The starting design is a nanobody that sits against an SgcJ/EcaC family oxidoreductase from Actinomycetes. Every structure and outcome described here comes from a model's prediction, and none has been measured.

Target sequence: MVGLFERQAATWNAGDAAGYAACFTLDAEYVTWVGTRYRGRADIERSHAALFRRFLRGTTMRWEIISVRTLAGGTAVVLTRGDVAKPRPRRLTRVQTYVVVDSPEGLQVASFHNTRRRPLIESLSFRAAPQTRPAG

Starting nanobody: QVQLAETGGGLVQPGGARTLSCAASESVSSLYGVGWYRQAPGKPRELVAEIFRSGFIFYGDSLKGRFTISRDNAANTVNLQMNNLAPEDTALYYCNALLKKRKTHKPYWGQGTQVTVSS

Computed backbone of the complex, before any changes:
Amino acid sequence: MVGLFERQAATWNAGDAAGYAACFTLDAEYVTWVGTRYRGRADIERSHAALFRRFLRGTTMRWEIISVRTLAGGTAVVLTRGDVAKPRPRRLTRVQTYVVVDSPEGLQVASFHNTRRRPLIESLSFRAAPQTRPAG
Amino acid sequence: QVQLAETGGGLVQPGGARTLSCAASESVSSLYGVGWYRQAPGKPRELVAEIFRSGFIFYGDSLKGRFTISRDNAANTVNLQMNNLAPEDTALYYCNALLKKRKTHKPYWGQGTQVTVSS
């Protein structure tokens, strides 16, 4: 598990779109924090090649694992905190869901969904409706 | 912070066996996960085996049936038993641990131990 996320971060930090996309299955689903959906490894590679030349140039990725939940068939659901920034993230403002599968090529991401935290809105909502605070 | 120390590396004949041990500065029962990785020269680091606190174990596909990971709480180690070693198993073997940090788990790496399988 850790090796998959390290490879993902290393390829991102190198601006290596092909290497980054190789962390995903051929038919992977990819949803960005703004809601853009990429379908399949080729679409992930093409889009990130363009992004690494422009908006993501010089950014580095950090990640931390919240939880790993194993499902049947060698599948895991992994929750993470993460971010990308130039030169590197000071805070991890994203909460992310990964569906990780055990494939002939090793562990790969079959589905990725990125969410940006809104802590001020979250705090206001919890003050207004305390029943919505997470149990844990 | 957790410090990890790998031991048990060295020279092994083909078909031989060896046990690697990862000692931790924290209780291994409190770590969220502990894994063994390896890196051969010119190759990316790859998963060998990984054991979570829940008891779930993942093995690398190329290692099926030859390698076993276990947690020894009394010795405070996570061990990798390697059987029927071949020259392609020659690599630097690293221990990794996930340690809780507030609401997440952060990875920590050991410095590695060399296993060399020679003819």

Numbering runs sequentially along each chain and follows no antibody scheme. The nanobody's framework Y37 and CDR2 E50 hydrogen-bond to the backbone at the target's N-terminus. In CDR2, F52, F56 and F58 cover target V68, T70 and M1, while CDR3 runs alongside the target strand carrying E64, I65 and I66. Each trial modifies the best design so far, called the reference.

Is binding impaired by K103→R? No, it is predicted to be preserved, and the reference stays. Lysine and arginine alike only graze target I66 from this CDR3 position, which may explain why the swap matters little. Binder K101 loses a salt bridge to target E64 at no apparent net cost.

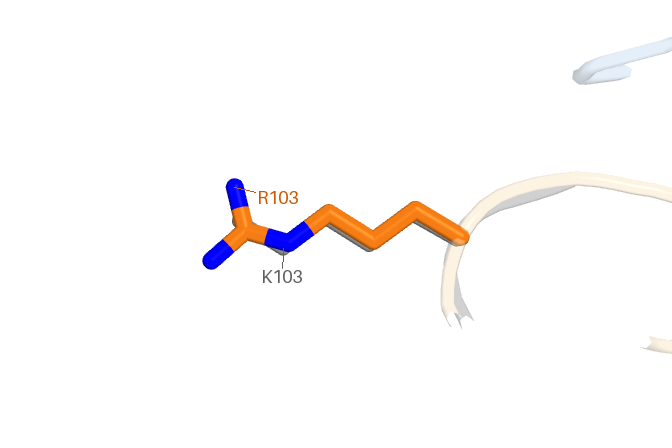
K103→R, with no target residue near enough to draw; close-ups show the old side chain in gray, the new one in orange and target residues in blue. These views use one predicted model apiece and draw its polar contacts as dashes; the text counts only contacts that most of the models share.

In the model, does Y32→F + P107→T tighten or loosen the complex? It loosens it greatly, and the pair is dropped. In the reference, CDR1 Y32 rests on target S67 and V68 and hydrogen-bonds to the V68 backbone, while CDR3 P107 lies against target V2 and W63. The substitutions remove the tyrosine's hydroxyl and the proline's rigidity, but no reliable pose emerges to show which matters.

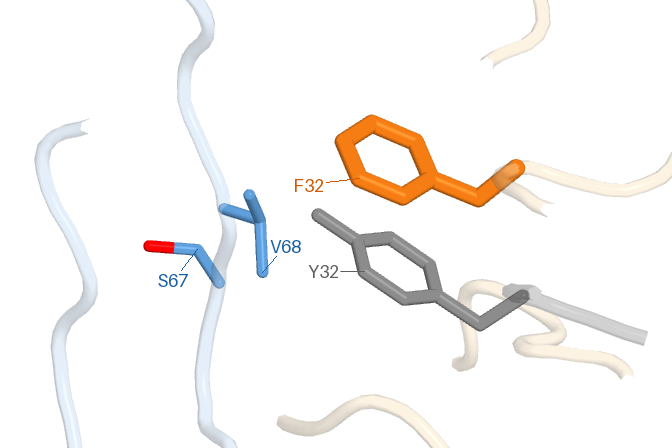
Y32→F, with target S67 and V68.

How does F58→M + H105→L compare with the reference? It is predicted to outperform it and becomes the new reference. In CDR2, F58 lay on target M1 and T70, whereas the flexible methionine reaches target T75, A76, D102 and L107. In CDR3, leucine keeps the backbone-to-backbone hydrogen bond with target I65 and trades histidine's other hydrogen bonds for packing against I65 and S67. Binder Y59 also gains a backbone hydrogen bond to target D102. Better nonpolar fit at either site could explain the gain.

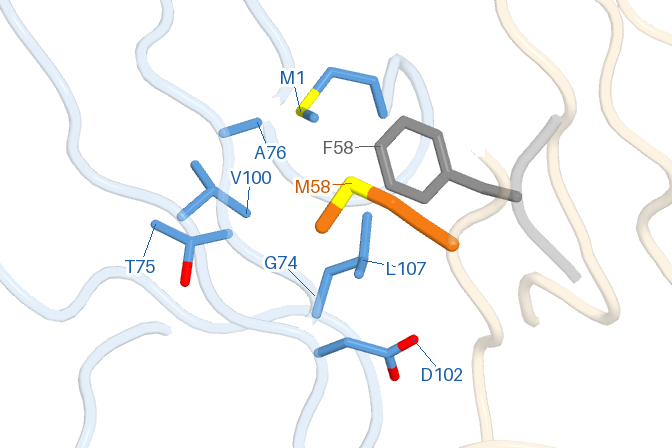
F58→M, with target M1, T75, A76, D102 and L107 among the residues drawn.

What is the binding verdict on M58→F + L105→G? Unfavorable: predicted binding is much weaker, and no dependable pose is found. The pair gives up the methionine's reach toward target L107 and the leucine's cover of target I65 and S67. Since the starting design docks with F58, glycine is the likelier culprit, as it removes a side chain and makes the paired backbone more flexible.

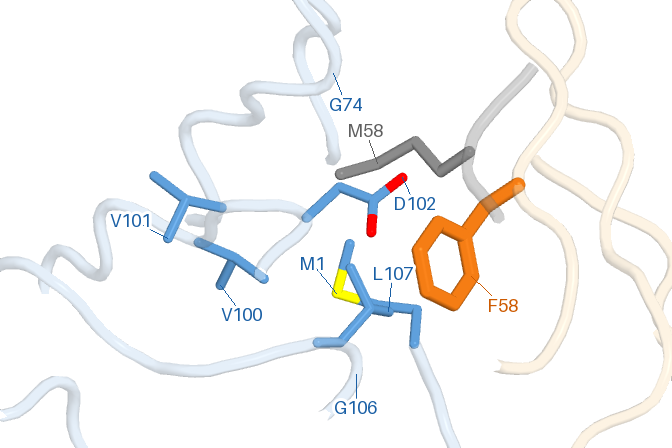
M58→F, with target M1, V100, V101, D102 and L107 among the residues drawn.

Does binding suffer from E50→I + Y59→F? Yes, it is predicted to suffer severely, and the model cannot place the binder with confidence. Isoleucine cannot reproduce the hydrogen bond from E50 to the backbone of target M1. Neighboring in CDR2, Y59 binds target D102 through its backbone, which phenylalanine retains. That makes the loss of glutamate the stronger suspect, though it is not tested alone.

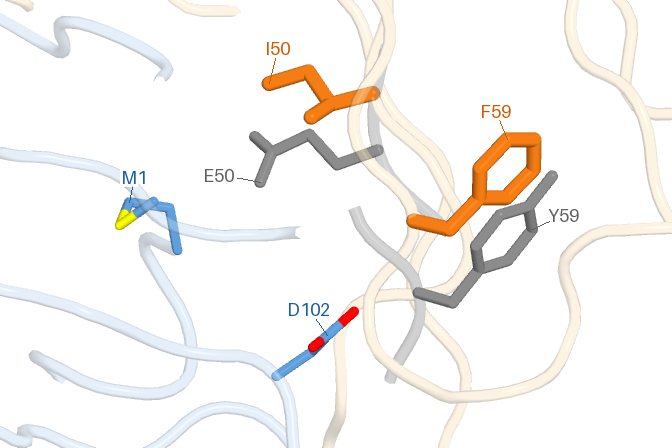
E50→I + Y59→F, with target M1 and D102.

Is the modelled complex tighter or looser with F52→Y + T104→D? It is looser, so the reference stands. Tyrosine covers target V68 and T70 just as F52 does. At CDR3 position 104, threonine touched target E64, while aspartate forms a salt bridge with target R81 but also brings its negative charge close to E64. That repulsion may outweigh the bridge, although the added hydroxyl at 52 could contribute.

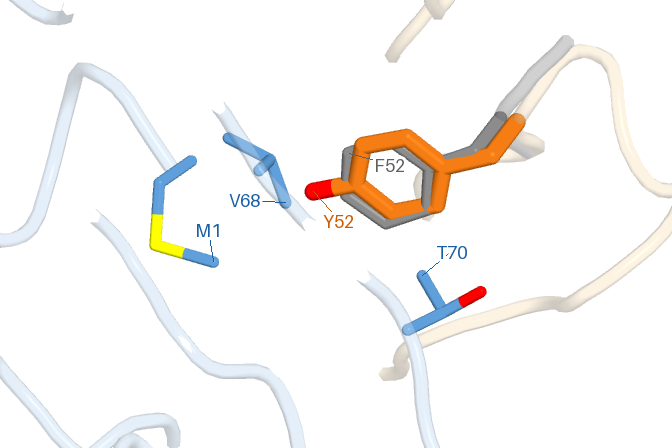
F52→Y, with target M1, V68 and T70.

Where does K103→R + T104→F stand against the reference? It is predicted to do better, and both substitutions are carried forward. Threonine touched only target E64, but the phenyl ring spreads over E64, I65, I66 and R81, where long charged side chains also offer nonpolar surface. Arginine, replacing a lysine that scarcely met the target, sits near the like charge of R81. Because K103→R alone made little difference earlier, the ring probably supplies the gain.

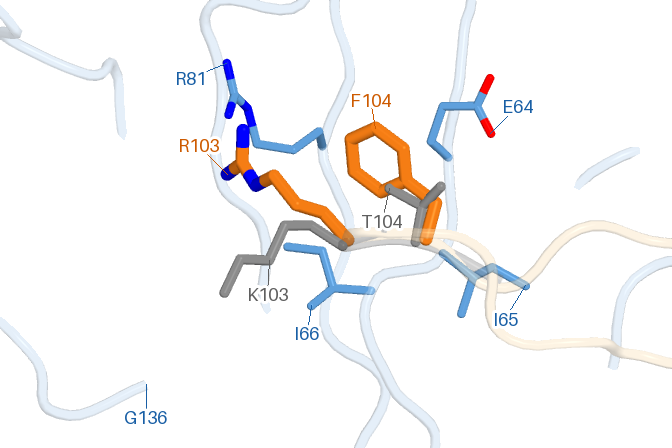
K103→R + T104→F, with target E64, I65, I66, R81 and G136.

What is the verdict on P107→H? Indifferent: predicted binding hardly changes, so proline stays. Histidine keeps proline's contact with target V2 and adds one with W63, while binder L98 slips off V2. The gain and loss may cancel, and proline is evidently not essential here.

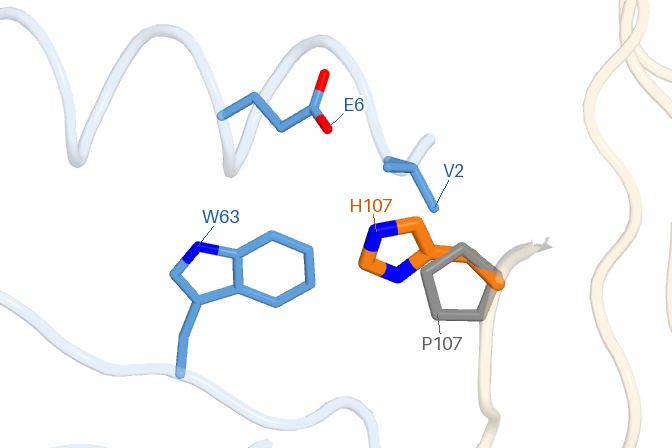
P107→H, with target V2, E6 and W63.

Is binding impaired by F104→M + L105→R? Yes, it is predicted to be heavily impaired, with no trustworthy pose. The pair removes the ring spanning target E64 to R81 and puts a charge where leucine lay against target I65, I66 and S67. Either could spoil the fit along this partly hydrophobic strand.

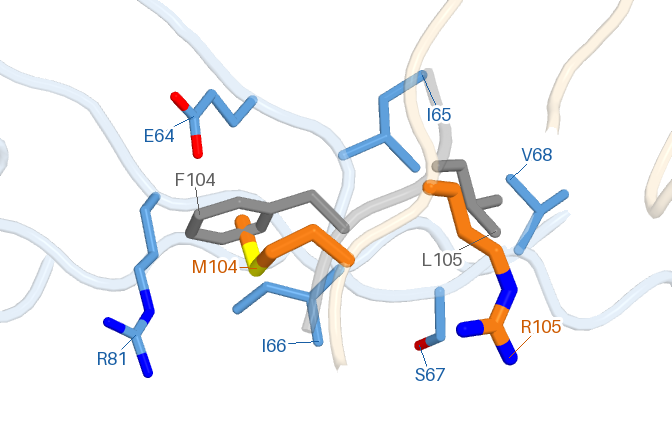
F104→M + L105→R, with target E64 through V68 and R81.

Does F104→N + L105→M tighten or loosen the computed complex? It loosens it markedly and is discarded. Methionine behaves much like leucine, keeping the backbone bond to target I65 and packing against I65, S67 and V68. Asparagine hydrogen-bonds to target E64 but abandons the ring's packing on I65, I66 and R81, and binder K106 loses its salt bridge to E64. The damage therefore seems to center on position 104.

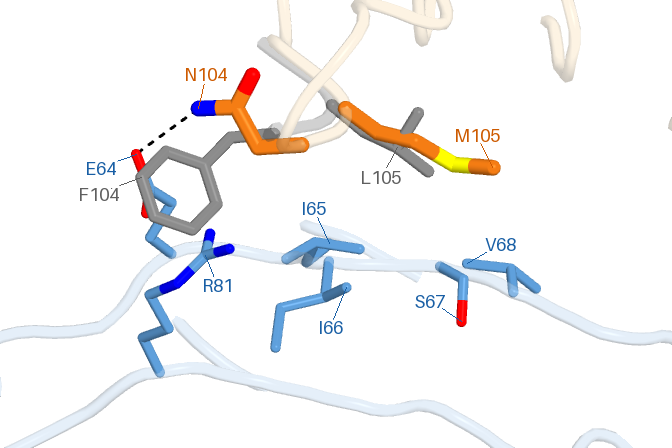
F104→N + L105→M, with target E64 through V68 and R81.

How does R103→F measure up to the reference? It is predicted to fall far short. Phenylalanine removes the like-charge pairing with target R81, and its backbone hydrogen-bonds to that residue, both of which look helpful. However, the neighboring binder F104 loses its hold on target I66 and R81. A second ring may disturb the loop, costing more than the relief of repulsion returns.

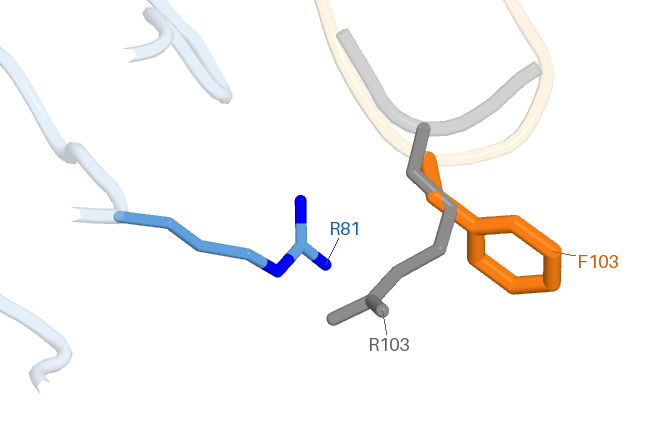
R103→F, with target R81.

What is the binding verdict on F56→Y? Unfavorable: binding is predicted to be far weaker. In CDR2, F56 lies across target T70, L71, A72 and G74, whereas tyrosine finds no lasting contact and the whole binder shifts. Binder F104 also loses target I66. Perhaps there is no room for a hydroxyl at the ring's tip, though the contacts do not establish that.

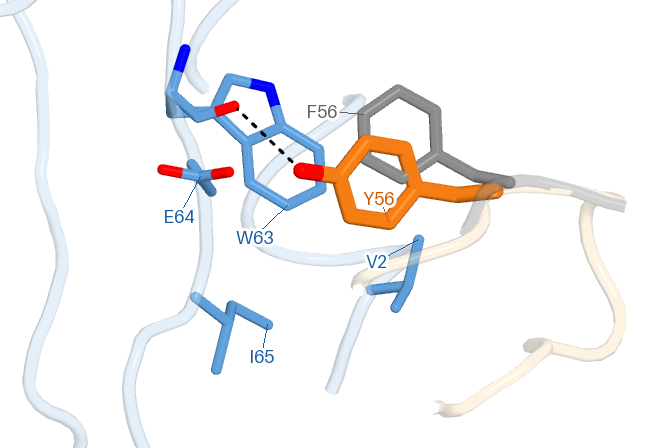
F56→Y, with the reference binder overlaid on this trial's model and target V2, W63, E64 and I65 drawn.

Does F104→K harm binding? Yes, the model predicts weaker binding, and phenylalanine stays. Lysine makes a salt bridge with target E64 but gives up I65, I66 and R81, while binder K106 loses its own bridge to E64. This single substitution suggests that broad packing is worth more here than a charge pair, in keeping with the aspartate and asparagine variants.

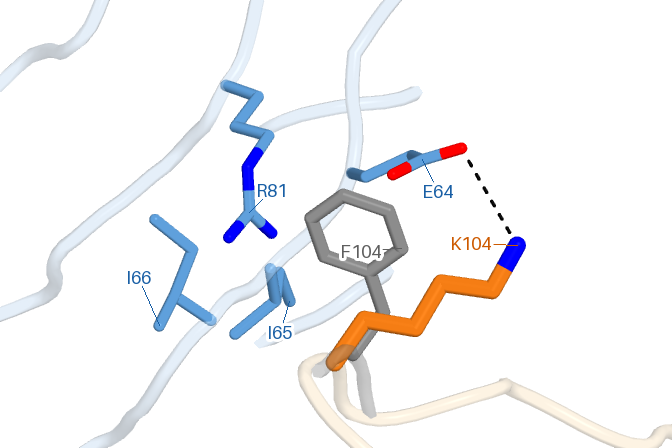
F104→K, with target E64, I65, I66 and R81.

In the model, does F56→D tighten or loosen the complex? Neither; predicted binding is about the same, and the reference is kept. Aspartate gives up the ring's contacts with target L71, A72 and G74 but still touches T70 and now hydrogen-bonds to it. That bond may offset the lost packing, so this site does not seem to need an aromatic residue.

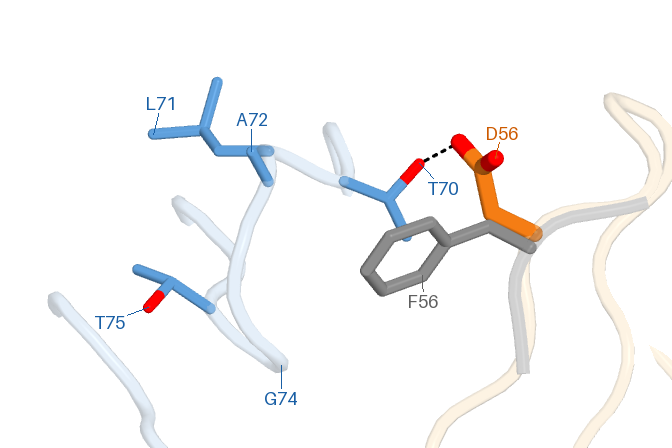
F56→D, with target T70, L71, A72, G74 and T75.

How does Y59→T + L98→V fare against the reference? It is predicted to underperform it by a wide margin. Threonine loses the backbone hydrogen bond to target D102, and in CDR3 the shorter valine scarcely reaches target V2, which leucine packed against. Each contact has vanished in an earlier trial without a net penalty, so neither loss alone explains the drop. Their combination, or the backbone preferences of two β-branched residues, might.

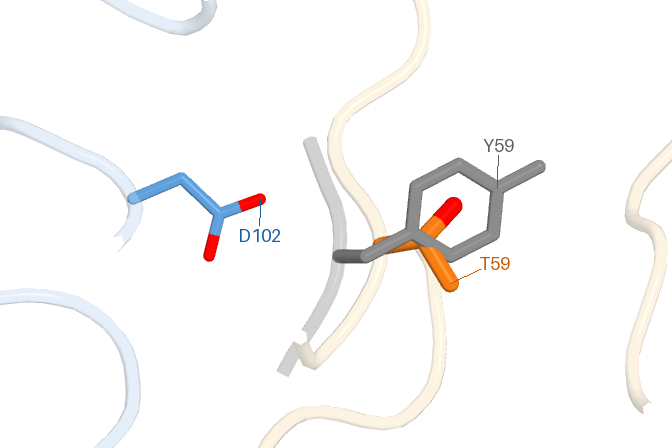
Y59→T, with target D102.

What is the verdict on Y59→K + R103→K? Indifferent: there is no real change in predicted binding, and neither is adopted. K59 keeps the backbone hydrogen bond to target D102, which does not require a tyrosine ring. K103 sits near target R81 as arginine does, so the two positive residues again appear interchangeable.

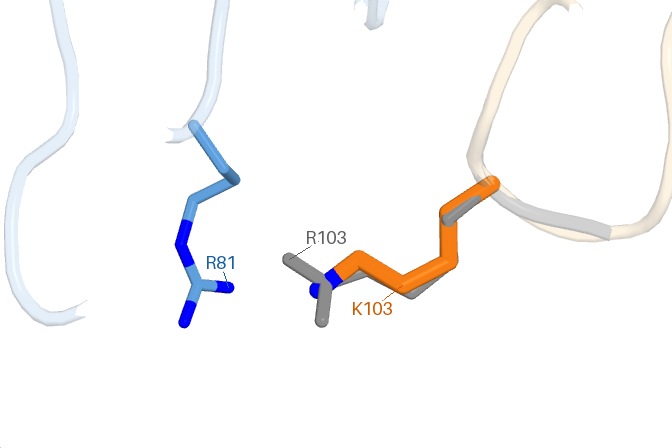
R103→K, with target R81.

Is binding impaired by F56→M? Not at all; it is predicted to be enhanced, and this design becomes the reference. Methionine keeps target T70 and G74 while releasing L71 and A72. Binder F52 gains contact with target M1, although binder Y32 lets go of target V68. The contacts do not clearly explain the gain, but a slimmer, flexible side chain may let CDR2 settle more comfortably.

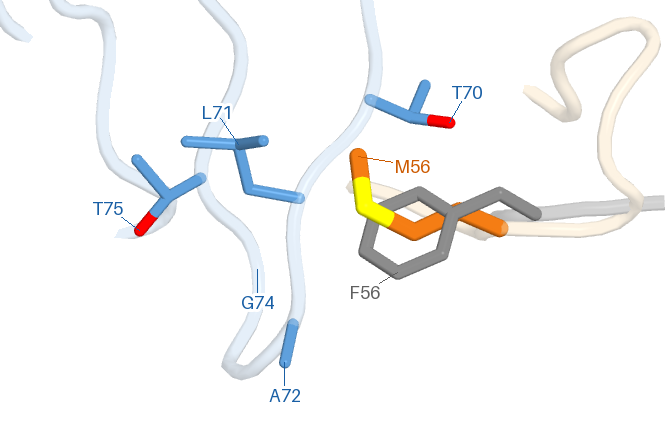
F56→M, with target T70, L71, A72, G74 and T75.

The best design overall carries F56→M + F58→M + K103→R + T104→F + H105→L. It is predicted to bind far better than the starting nanobody, and its interface is modelled with confidence.

Final nanobody: QVQLAETGGGLVQPGGARTLSCAASESVSSLYGVGWYRQAPGKPRELVAEIFRSGMIMYGDSLKGRFTISRDNAANTVNLQMNNLAPEDTALYYCNALLKKRRFLKPYWGQGTQVTVSS

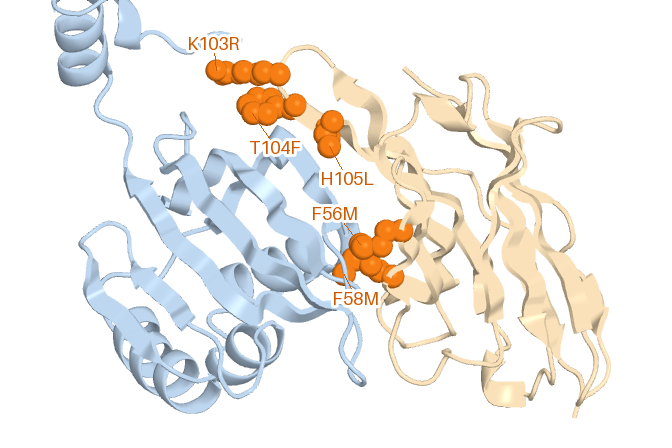
The whole final complex, with the target in pale blue, the binder in pale orange and side chains that differ from the start as orange spheres.

For this target, the predictions favor nonpolar packing around a few polar anchors. Along the target's E64 to S67 strand, they favor phenylalanine at binder position 104, reaching across to target R81, and leucine at 105, with its backbone paired to target I65. In CDR2 they favor F52 over target M1, V68 and T70, a flexible methionine at 56 against T70 and G74, and methionine at 58 against V100 to D102 and L107. Binder Y37 and E50 hold the target's N-terminal backbone, L98 covers target V2, and R45 and K106 form salt bridges with target E6 and E64, respectively.

The predictions leave some latitude: lysine or arginine at binder position 103, proline or histidine at 107, and tyrosine or lysine at 59. They argue against tyrosine at 56, phenylalanine at 103, and trading the ring at 104 for a polar or charged group. Glycine or arginine at 105, isoleucine at 50, and shortening L98 also look risky, though each appears only alongside another substitution.